# Tuning a helical minibinder against RuvA

The starting design was an 87-residue helical minibinder modelled against RuvA, a subunit of the Holliday junction branch migration complex, from Bacteroidales. All structures and binding effects described here came from computation, not experiment.

Target sequence: MIDYISGRLKTLTPTYAVIENSGIGYMVEISLQTYDFLSGKEDCTVYIQRQVNQRDGTEVDYGFSTREERELFKSITGVSGMGASSARMILSALSPSELKETILAEDTGRLKAIKGIGLKSAQRLVLELKDKMGKAEEGEAGILLRTNRNEIVEEATAALVNLGFARTNINKAVQTILKATPEASVEVIIKNALRML

Starting binder: SKAAFNAEFAFQPILLRALVRVITSMIDELGGSDDQPEKARLVAYLNKMVGVLDRLEARVDPDNEYQLEQIRVHREQIRGLKERLAQ

Here is the predicted structure of the unmutated complex.
């Protein structure tokens, strides 16, 4: 079982990447988010999840830029009626932090808006992932599903940097916002920061 | 993660989606109000987002149809938001 591949990024397309390690090229399927993350990189580390098609036994290795994205993929594919295709679609539409926020808010409308996700599937996904994000899941998997604070801050900060605000001013604004609203989402942080900057 | 903090303008549609949703929410909160200072501020943010897209498009491989399409989609979203503010 391969947990991760670290090496030179030899090929990158919207649907797959080839990572070379020690003269071997490893082909992995990726989400659009991972494609965007890998764009412009010469070297990378990609976390692997192998999926097996139960109908024909075909094996596909999926690659993720973070362990967190991989855990969410595994959690989604573990929901009845959800497969790798649905998980890839969800993780192409929502970042790990956006998905966790959506699950915690029980926002089935946001999930239903994703192509191929119906109301029953959205409701089941919320129920089962929210349960796993509670304290029922143990070990690193549970930590990855529950912990979201550093990535939220990093994403909000990156968005504000892209708008041209100075990092020093962003840091002060974000610190103020989190002091008042410790559980603020990425969008709440960005919105409040824009009113202060 | 350091990838999310990369100050270089690698293509990051997740960040643009978050900004589009935030600006949309702020426009919704105006509710047709004639708050011209707030409208001007929102237009300024949308113009900064266009600047980000311009820089991304200049760096994208011209054969990368997916990234070019994502840029076009975001430009259309921003155009639509500007039209809402002009009403």
């Amino acid at each position: 079982m391969i947990d991760y591949i670290s090496g030179r990024l030899k090929t990158l397309t919207p649907t797959y990447a080839v990572i070379e390690n020690s003269g071997i090229g490893y082909m992995v399927e990726i989400s659009l988010q991972t494609y965007d993350f890998l764009s412009g990189k010469e070297d990378c580390t990609v976390y692997i999840q192998r999926q097996v098609n139960q109908r024909d036994g075909t094996e596909v290795d999926y690659g993720f830029s973070t362990r967190e994205e991989r855990e969410l993929f595994k959690s989604i594919t573990g929901v009845s009626g959800m497969g790798a295709s649905s998980a890839r679609m969800i993780l192409s539409a929502l970042s790990p932090s956006e998905l966790k926020e959506t699950i915690l808010a029980e926002d089935t409308g946001r999930l239903k808006a994703i192509k191929g996700i119906g109301l029953k599937s959205a409701q089941r996904l919320v129920l089962e992932l929210k349960d796993k994000m509670g304290k029922a899941e143990e070990g690193e998997a549970g930590i990855l599903l529950r912990t979201n604070r550093n990535e939220i801050v990093e994403e909000a900060t990156a968005a504000l940097v892209n708008l041209g605000f100075a990092r020093t001013n962003i840091n002060k604004a974000v610190q103020t916002i989190l002091k008042a609203t410790p559980e603020a989402s990425v969008e709440v942080i960005i919105k409040n920061a824009l009113r202060m900057l | 993660s350091k990838a999310a903090f990369n100050a270089e303008f690698a293509f990051q549609p997740i960040l643009l989606r978050a900004l589009v949703r935030v600006i949309t929410s702020m426009i919704d909160e105006l509710g047709g109000s004639d708050d011209q200072p707030e409208k001007a501020r929102l237009v300024a943010y949308l113009n900064k987002m266009v600047g980000v897209l311009d820089r991304l498009e200049a760096r994208v491989d011209p054969d990368n149809e997916y990234q070019l399409e994502q840029i076009r989609v975001h430009r259309e979203q921003i155009r639509g938001l500007k039209e809402r503010l002009a009403q």

The binder's first helix lay across the target. Its Leu15 rested on target Glu155 and Ala158, Leu19 on Ala159 and Leu163, and Val22 on Glu187, Ile190 and Lys191. Along the same helix, Arg17, Arg21 and Glu29 formed salt bridges. From the second helix, Tyr45 covered target Phe165 and Leu194, while Tyr66 on the third touched target Leu32 and its surroundings. All mutations below are in the binder.

## 1. Phe5Ser+Phe11Asn+Ile14Tyr

The predicted grip of the Phe5Ser+Phe11Asn+Ile14Tyr mutant neither tightened nor loosened. Positions 5 and 11 had no lasting target contact before or after. Ile14 had touched target Ser95, and the larger tyrosine also reached Gln33, Ala93 and Leu94 and hydrogen-bonded to the Leu91 backbone. Elsewhere, contacts came and went, with binder Tyr45 losing its hydrogen bond to the target's Leu194 backbone. Extra contacts brought no clear gain, so the starting design was kept.

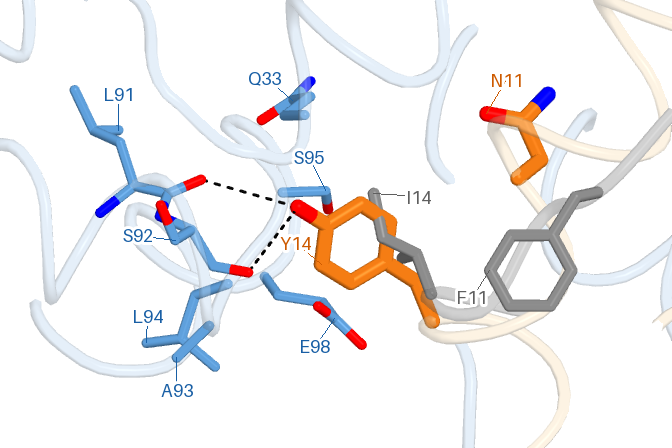
Ile14Tyr and Phe11Asn with target Gln33 and Leu91 to Ser95, showing old side chains in gray, new ones in orange and target residues in blue. Each close-up shows one of several predicted models, with close polar atoms joined by dashes; the text follows the consensus of the predictions, so the two can differ.

## 2. Phe5His+Arg55His

Phe5His+Arg55His likely made the binder neither tighter nor looser than the best design so far. Position 5 stayed clear of the target, and histidine at 55, in the second helix, gave up only a glancing contact with target Asn162. Although the binder shifted, neither original side chain seemed to contribute much. The mutations were not kept.

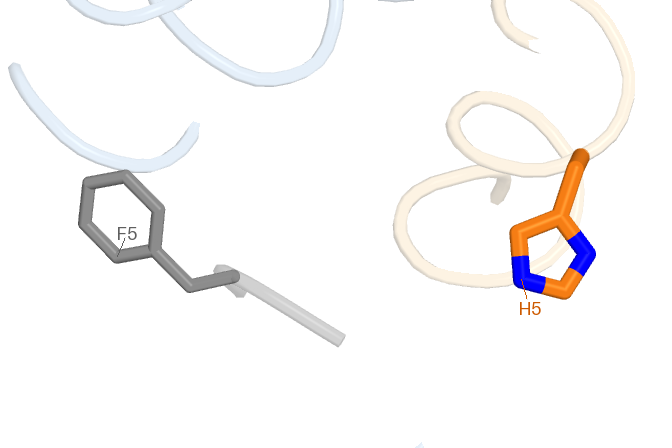
Phe5His, with the old binder overlaid on the new pose and no target residue near enough to draw.

## 3. Val22Pro+Ile23Val+Tyr66Lys

The computed verdict on Val22Pro+Ile23Val+Tyr66Lys was greatly reduced binding. Pro22 kept valine's partners and Val23 just brushed target Leu194, but Lys66 lost the tyrosine's packing against target Pro14, Leu32 and Tyr35, and the binder moved. Proline lacks the backbone hydrogen that a helix needs, so strain in the first helix may have added to the lost aromatic contact.

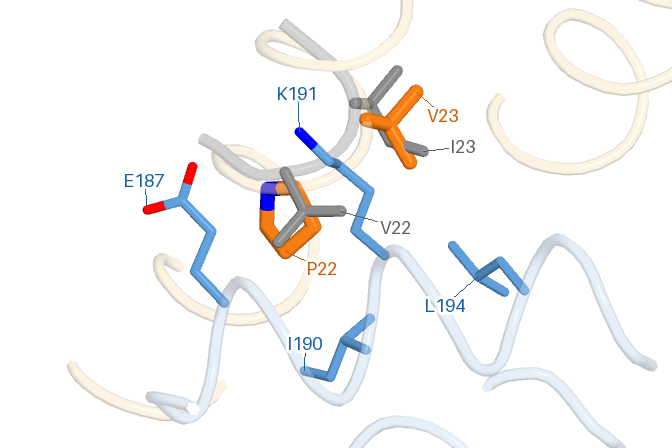
Val22Pro and Ile23Val near target Glu187, Ile190, Lys191 and Leu194, with the old binder overlaid on the new pose.

## 4. Val22Leu+Met26Gln+Tyr66His

The modelled grip of the Val22Leu+Met26Gln+Tyr66His mutant loosened sharply. No reliable placement emerged, so its contacts could not be read. Leucine may have crowded the site that valine filled, while glutamine and histidine put more polar groups where Met26 had lain along target Lys191 and Tyr66 had packed.

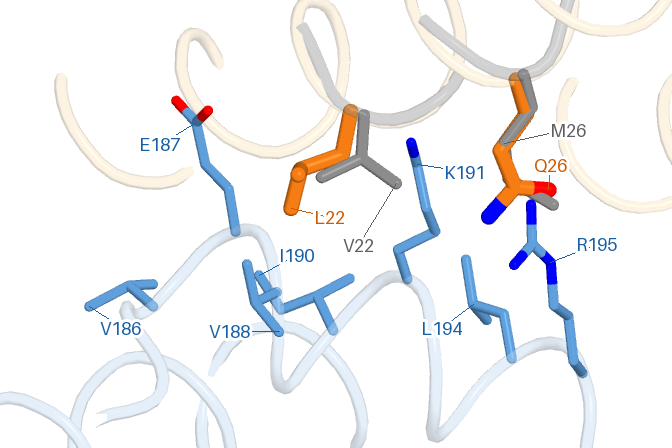
Val22Leu and Met26Gln superimposed on the earlier pose, near target Glu187, Ile190, Lys191 and Leu194.

## 5. Leu15Phe+Val22Ile

Leu15Phe+Val22Ile likely made the binder much looser than the best design so far. Phe15 added target Ala159 to leucine's partners, and Ile22 kept those of valine. However, the binder shifted: its Leu19 left target Ala159, and its Arg21 and Val52 lost their packing on target Glu187 and Asn162. Extra bulk on a closely fitting face probably displaced neighbouring side chains.

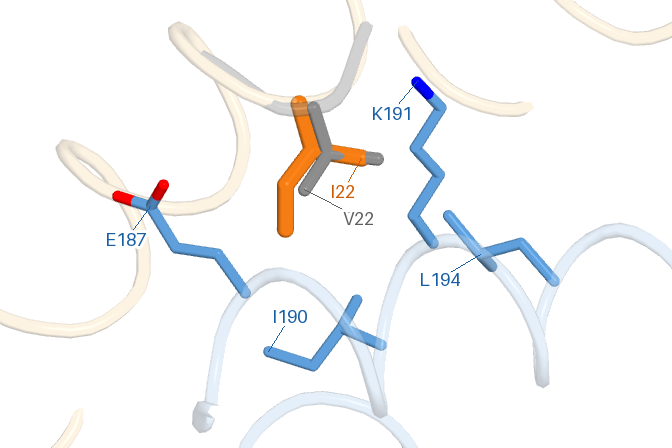
Val22Ile beside target Glu187, Ile190, Lys191 and Leu194, with the old binder overlaid on the new pose.

## 6. Met26Arg+Asn64Arg

The computed verdict on Met26Arg+Asn64Arg was much weaker binding, with no dependable pose. Asn64, in a loop, had only grazed target Tyr35. Met26 had packed against target Lys191, near Arg195, so an arginine there may have been repelled, though the two mutations were not tested separately.

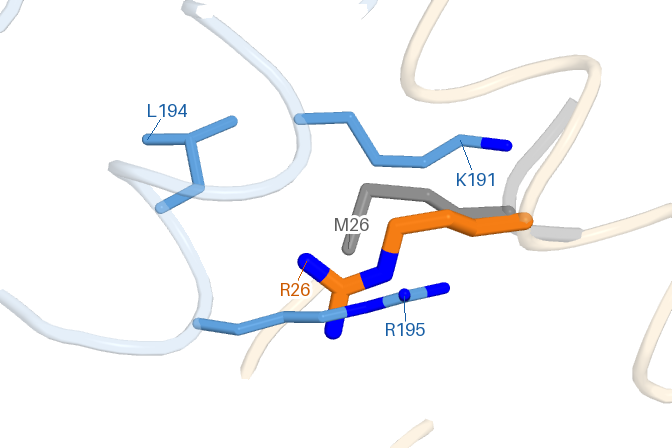
Met26Arg superimposed on the earlier pose, beside target Lys191, Leu194 and Arg195.

## 7. Ala10Arg+Tyr45Trp

The predicted grip of the Ala10Arg+Tyr45Trp mutant tightened. Ala10, early in the first helix, had made no stable contact, whereas arginine reached over to pack against target Asp36. Trp45 gave up tyrosine's hydrogen bond to the target's Leu194 backbone but spread across Leu163 as well as Phe165 and Leu194. A broader ring plausibly suited this hydrophobic patch, though either mutation could have supplied the gain.

This mutant became the best design so far. In its shifted pose, binder Phe11 touched target Ala158, and binder Gln12 hydrogen-bonded to target Asn162.

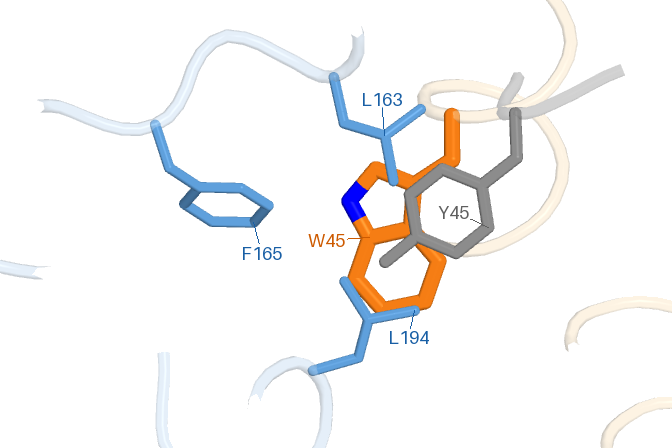
Tyr45Trp with target Leu163, Phe165 and Leu194.

## 8. Arg21Asn+Val22Tyr+Met49Asn

Arg21Asn+Val22Tyr+Met49Asn likely made the binder far looser than the best design so far, and it found no convincing position on the target. Asn21 could not replace arginine's salt bridge to target Glu187, and Asn49 was a short, polar substitute for a methionine resting on target Leu163. Tyrosine may also have been too large for valine's site.

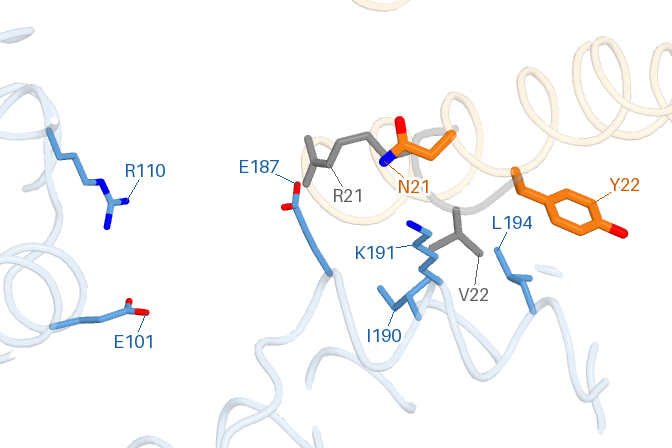
Val22Tyr and Arg21Asn near target Arg110, Glu187, Ile190 and Lys191.

## 9. Leu19Lys+Glu29Arg+Met49Glu

The computed verdict on Leu19Lys+Glu29Arg+Met49Glu was severely reduced binding, and the pose was uncertain. Leu19 and Met49 had both covered target Leu163, where charged groups would probably be costly to bury. Arg29 also reversed the charge that had paired with target Lys191 and Arg195.

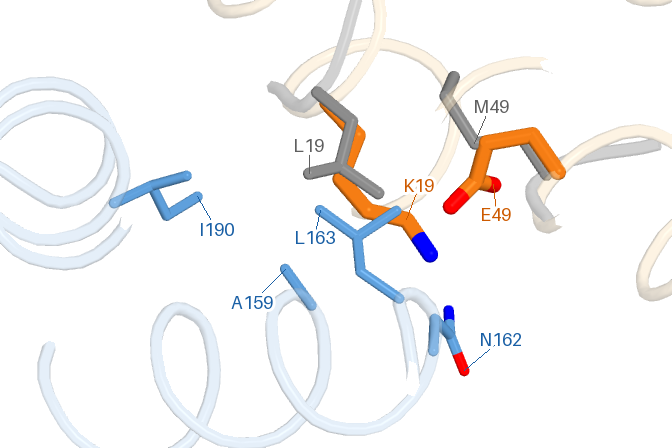
Leu19Lys and Met49Glu superimposed on the earlier pose, near target Ala159, Asn162, Leu163 and Ile190.

## 10. Phe11Trp+Leu15Val+Leu19Phe

The modelled grip of the Phe11Trp+Leu15Val+Leu19Phe mutant slackened greatly. Trp11 left target Ala158 and only skimmed Asn162. Val15 traded target Ala158 for Ala159, while Phe19 lost Ala159 and kept Leu163. The binder moved, and its Arg10 and Gln12 lost their contacts with target Asp36 and Asn162. All three replacements were hydrophobic, which suggested that shape mattered too.

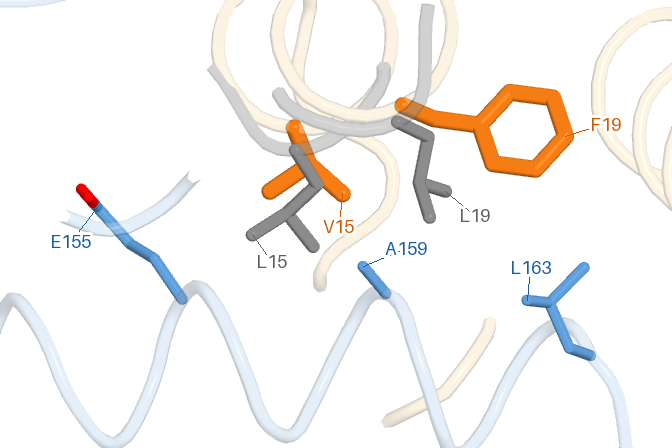
Leu15Val and Leu19Phe near target Glu155, Ala159 and Leu163, with the old binder overlaid on the new pose.

## 11. Gln12Leu+Leu19Phe+Arg21Met

Gln12Leu+Leu19Phe+Arg21Met likely made the binder considerably looser than the best design so far, leaving no trustworthy pose. Leu12 could not hydrogen-bond to target Asn162 as glutamine had, and Met21 could not form a salt bridge with target Glu187. Phe19 may again have fitted poorly over target Ala159 and Leu163.

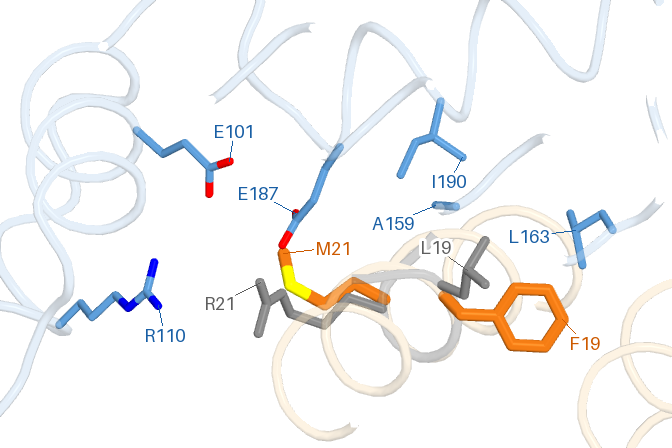
Arg21Met and Leu19Phe superimposed on the earlier pose, near target Arg110, Ala159, Leu163 and Glu187.

## 12. Arg21His+Val52Thr

The computed verdict on Arg21His+Val52Thr was reduced binding. His21 packed against target Arg110 and Glu187, but offered Glu187 a hydrogen bond in place of a salt bridge. In the second helix, Thr52 exchanged valine's packing on target Asn162 for a hydrogen bond. These bonds apparently did not repay what was lost.

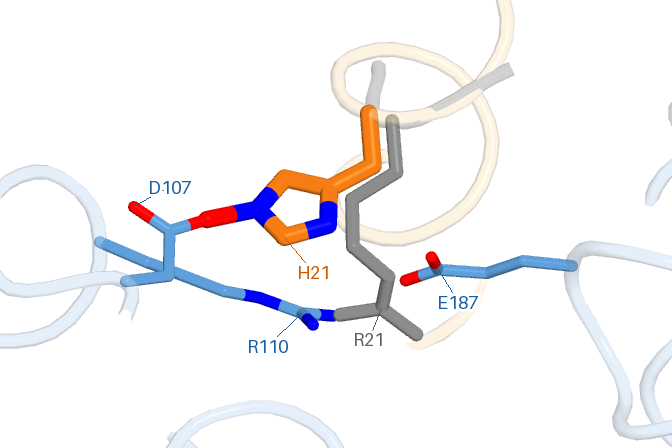
Arg21His with target Asp107, Arg110 and Glu187, and the old binder overlaid on the new pose.

## 13. Arg10Asn+Ser25Tyr

The predicted grip of the Arg10Asn+Ser25Tyr mutant loosened markedly. The shorter Asn10 no longer reached target Asp36, and Tyr25 leaned on target Lys191 where serine had hydrogen-bonded to it. As the binder shifted, its Glu29 lost the salt bridge to that lysine, and its Phe11 and Gln12 lost their partners too. Both the shorter reach at 10 and the bulk at 25 could have contributed.

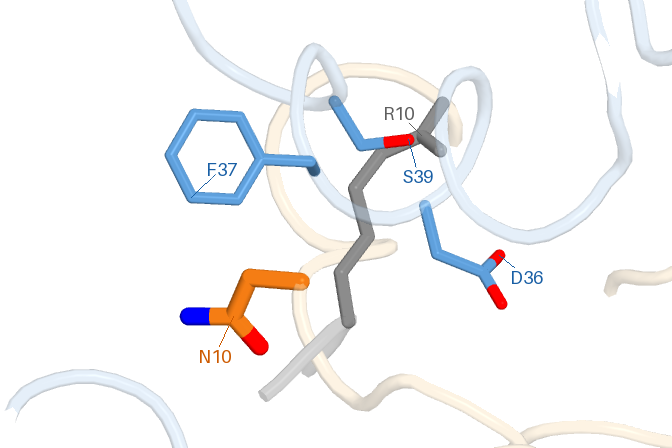
Arg10Asn near target Asp36, Phe37 and Ser39.

## 14. Gln12Tyr+Arg21Glu+Val22Leu

Gln12Tyr+Arg21Glu+Val22Leu likely made the binder much looser than the best design so far, and it could not be placed with confidence. Glu21 put a negative charge where arginine had paired with target Glu187, probably turning attraction into repulsion. Tyr12 replaced the glutamine bonded to target Asn162 with a bulky ring, and Leu22 again enlarged valine.

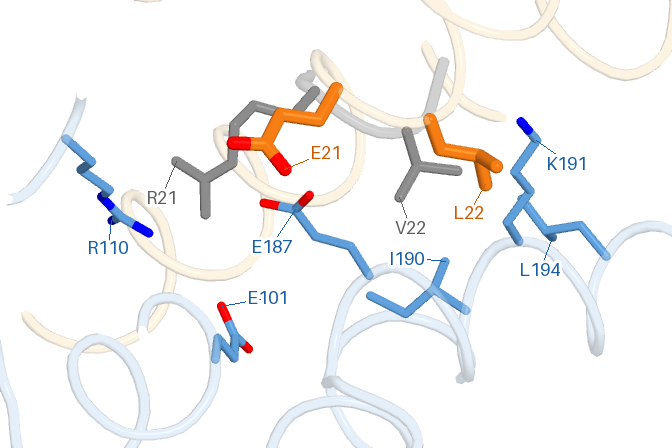
Val22Leu and Arg21Glu superimposed on the earlier pose, near target Arg110, Glu187, Ile190 and Lys191.

## 15. Pro13Gln+Ile14Arg+Val43Thr

The computed verdict on Pro13Gln+Ile14Arg+Val43Thr was improved binding. Ile14 had by now been making only faint contact with target Glu155. Arginine formed a salt bridge with that residue and packed on target Ser95. Positions 13 and 43 stayed off the target, although removing proline may have steadied the first helix. The salt bridge was a plausible but unisolated source of the gain, and all three mutations were kept.

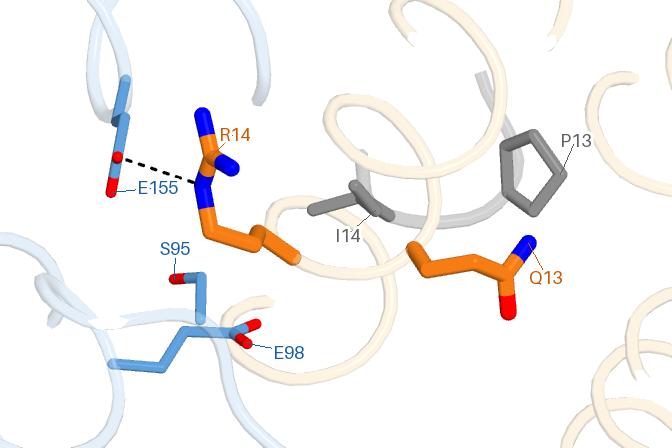
Ile14Arg and Pro13Gln with target Ser95, Glu98 and Glu155.

## The resulting design

The best design overall was mutant 15, carrying Ala10Arg+Pro13Gln+Ile14Arg+Val43Thr+Tyr45Trp. It was predicted to bind far better than the starting design, with a confidently modelled interface.

Final binder: SKAAFNAEFRFQQRLLRALVRVITSMIDELGGSDDQPEKARLTAWLNKMVGVLDRLEARVDPDNEYQLEQIRVHREQIRGLKERLAQ

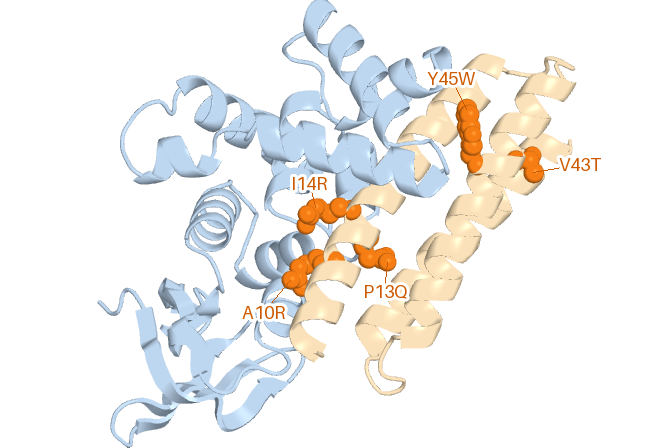
The final complex, with the target in pale blue, the binder in pale orange and side chains that differ from the start as orange spheres.

## What this target wants

Because mutations always came in groups, lessons about single positions remain inferences.

The predictions favored a closely fitted hydrophobic centre: binder Leu15 and Leu19 over target Ala158, Ala159 and Leu163, Val22 against target Ile190, and Met26 and Met49 on target Lys191 and Leu163, respectively. A broad aromatic, Trp45, suited the target patch of Leu163, Phe165 and Leu194, and binder Tyr66 remained on target Leu32.

Around this centre, they favored complementary charges. Binder arginines at 10, 14, 17 and 21 met target Asp36, Glu155, Glu98 and the Asp107/Glu187 pair, respectively, while binder Glu29 faced target Lys191 and Arg195. Binder Gln12 and Ser25 supplied hydrogen bonds to target Asn162 and Lys191.

They disfavored mutants that resized binder positions 15, 19, 22 or 25, put proline in the middle of the first helix, placed polar or charged groups at 19, 26, 49 or 66, or removed or reversed the charge at 21 or 29.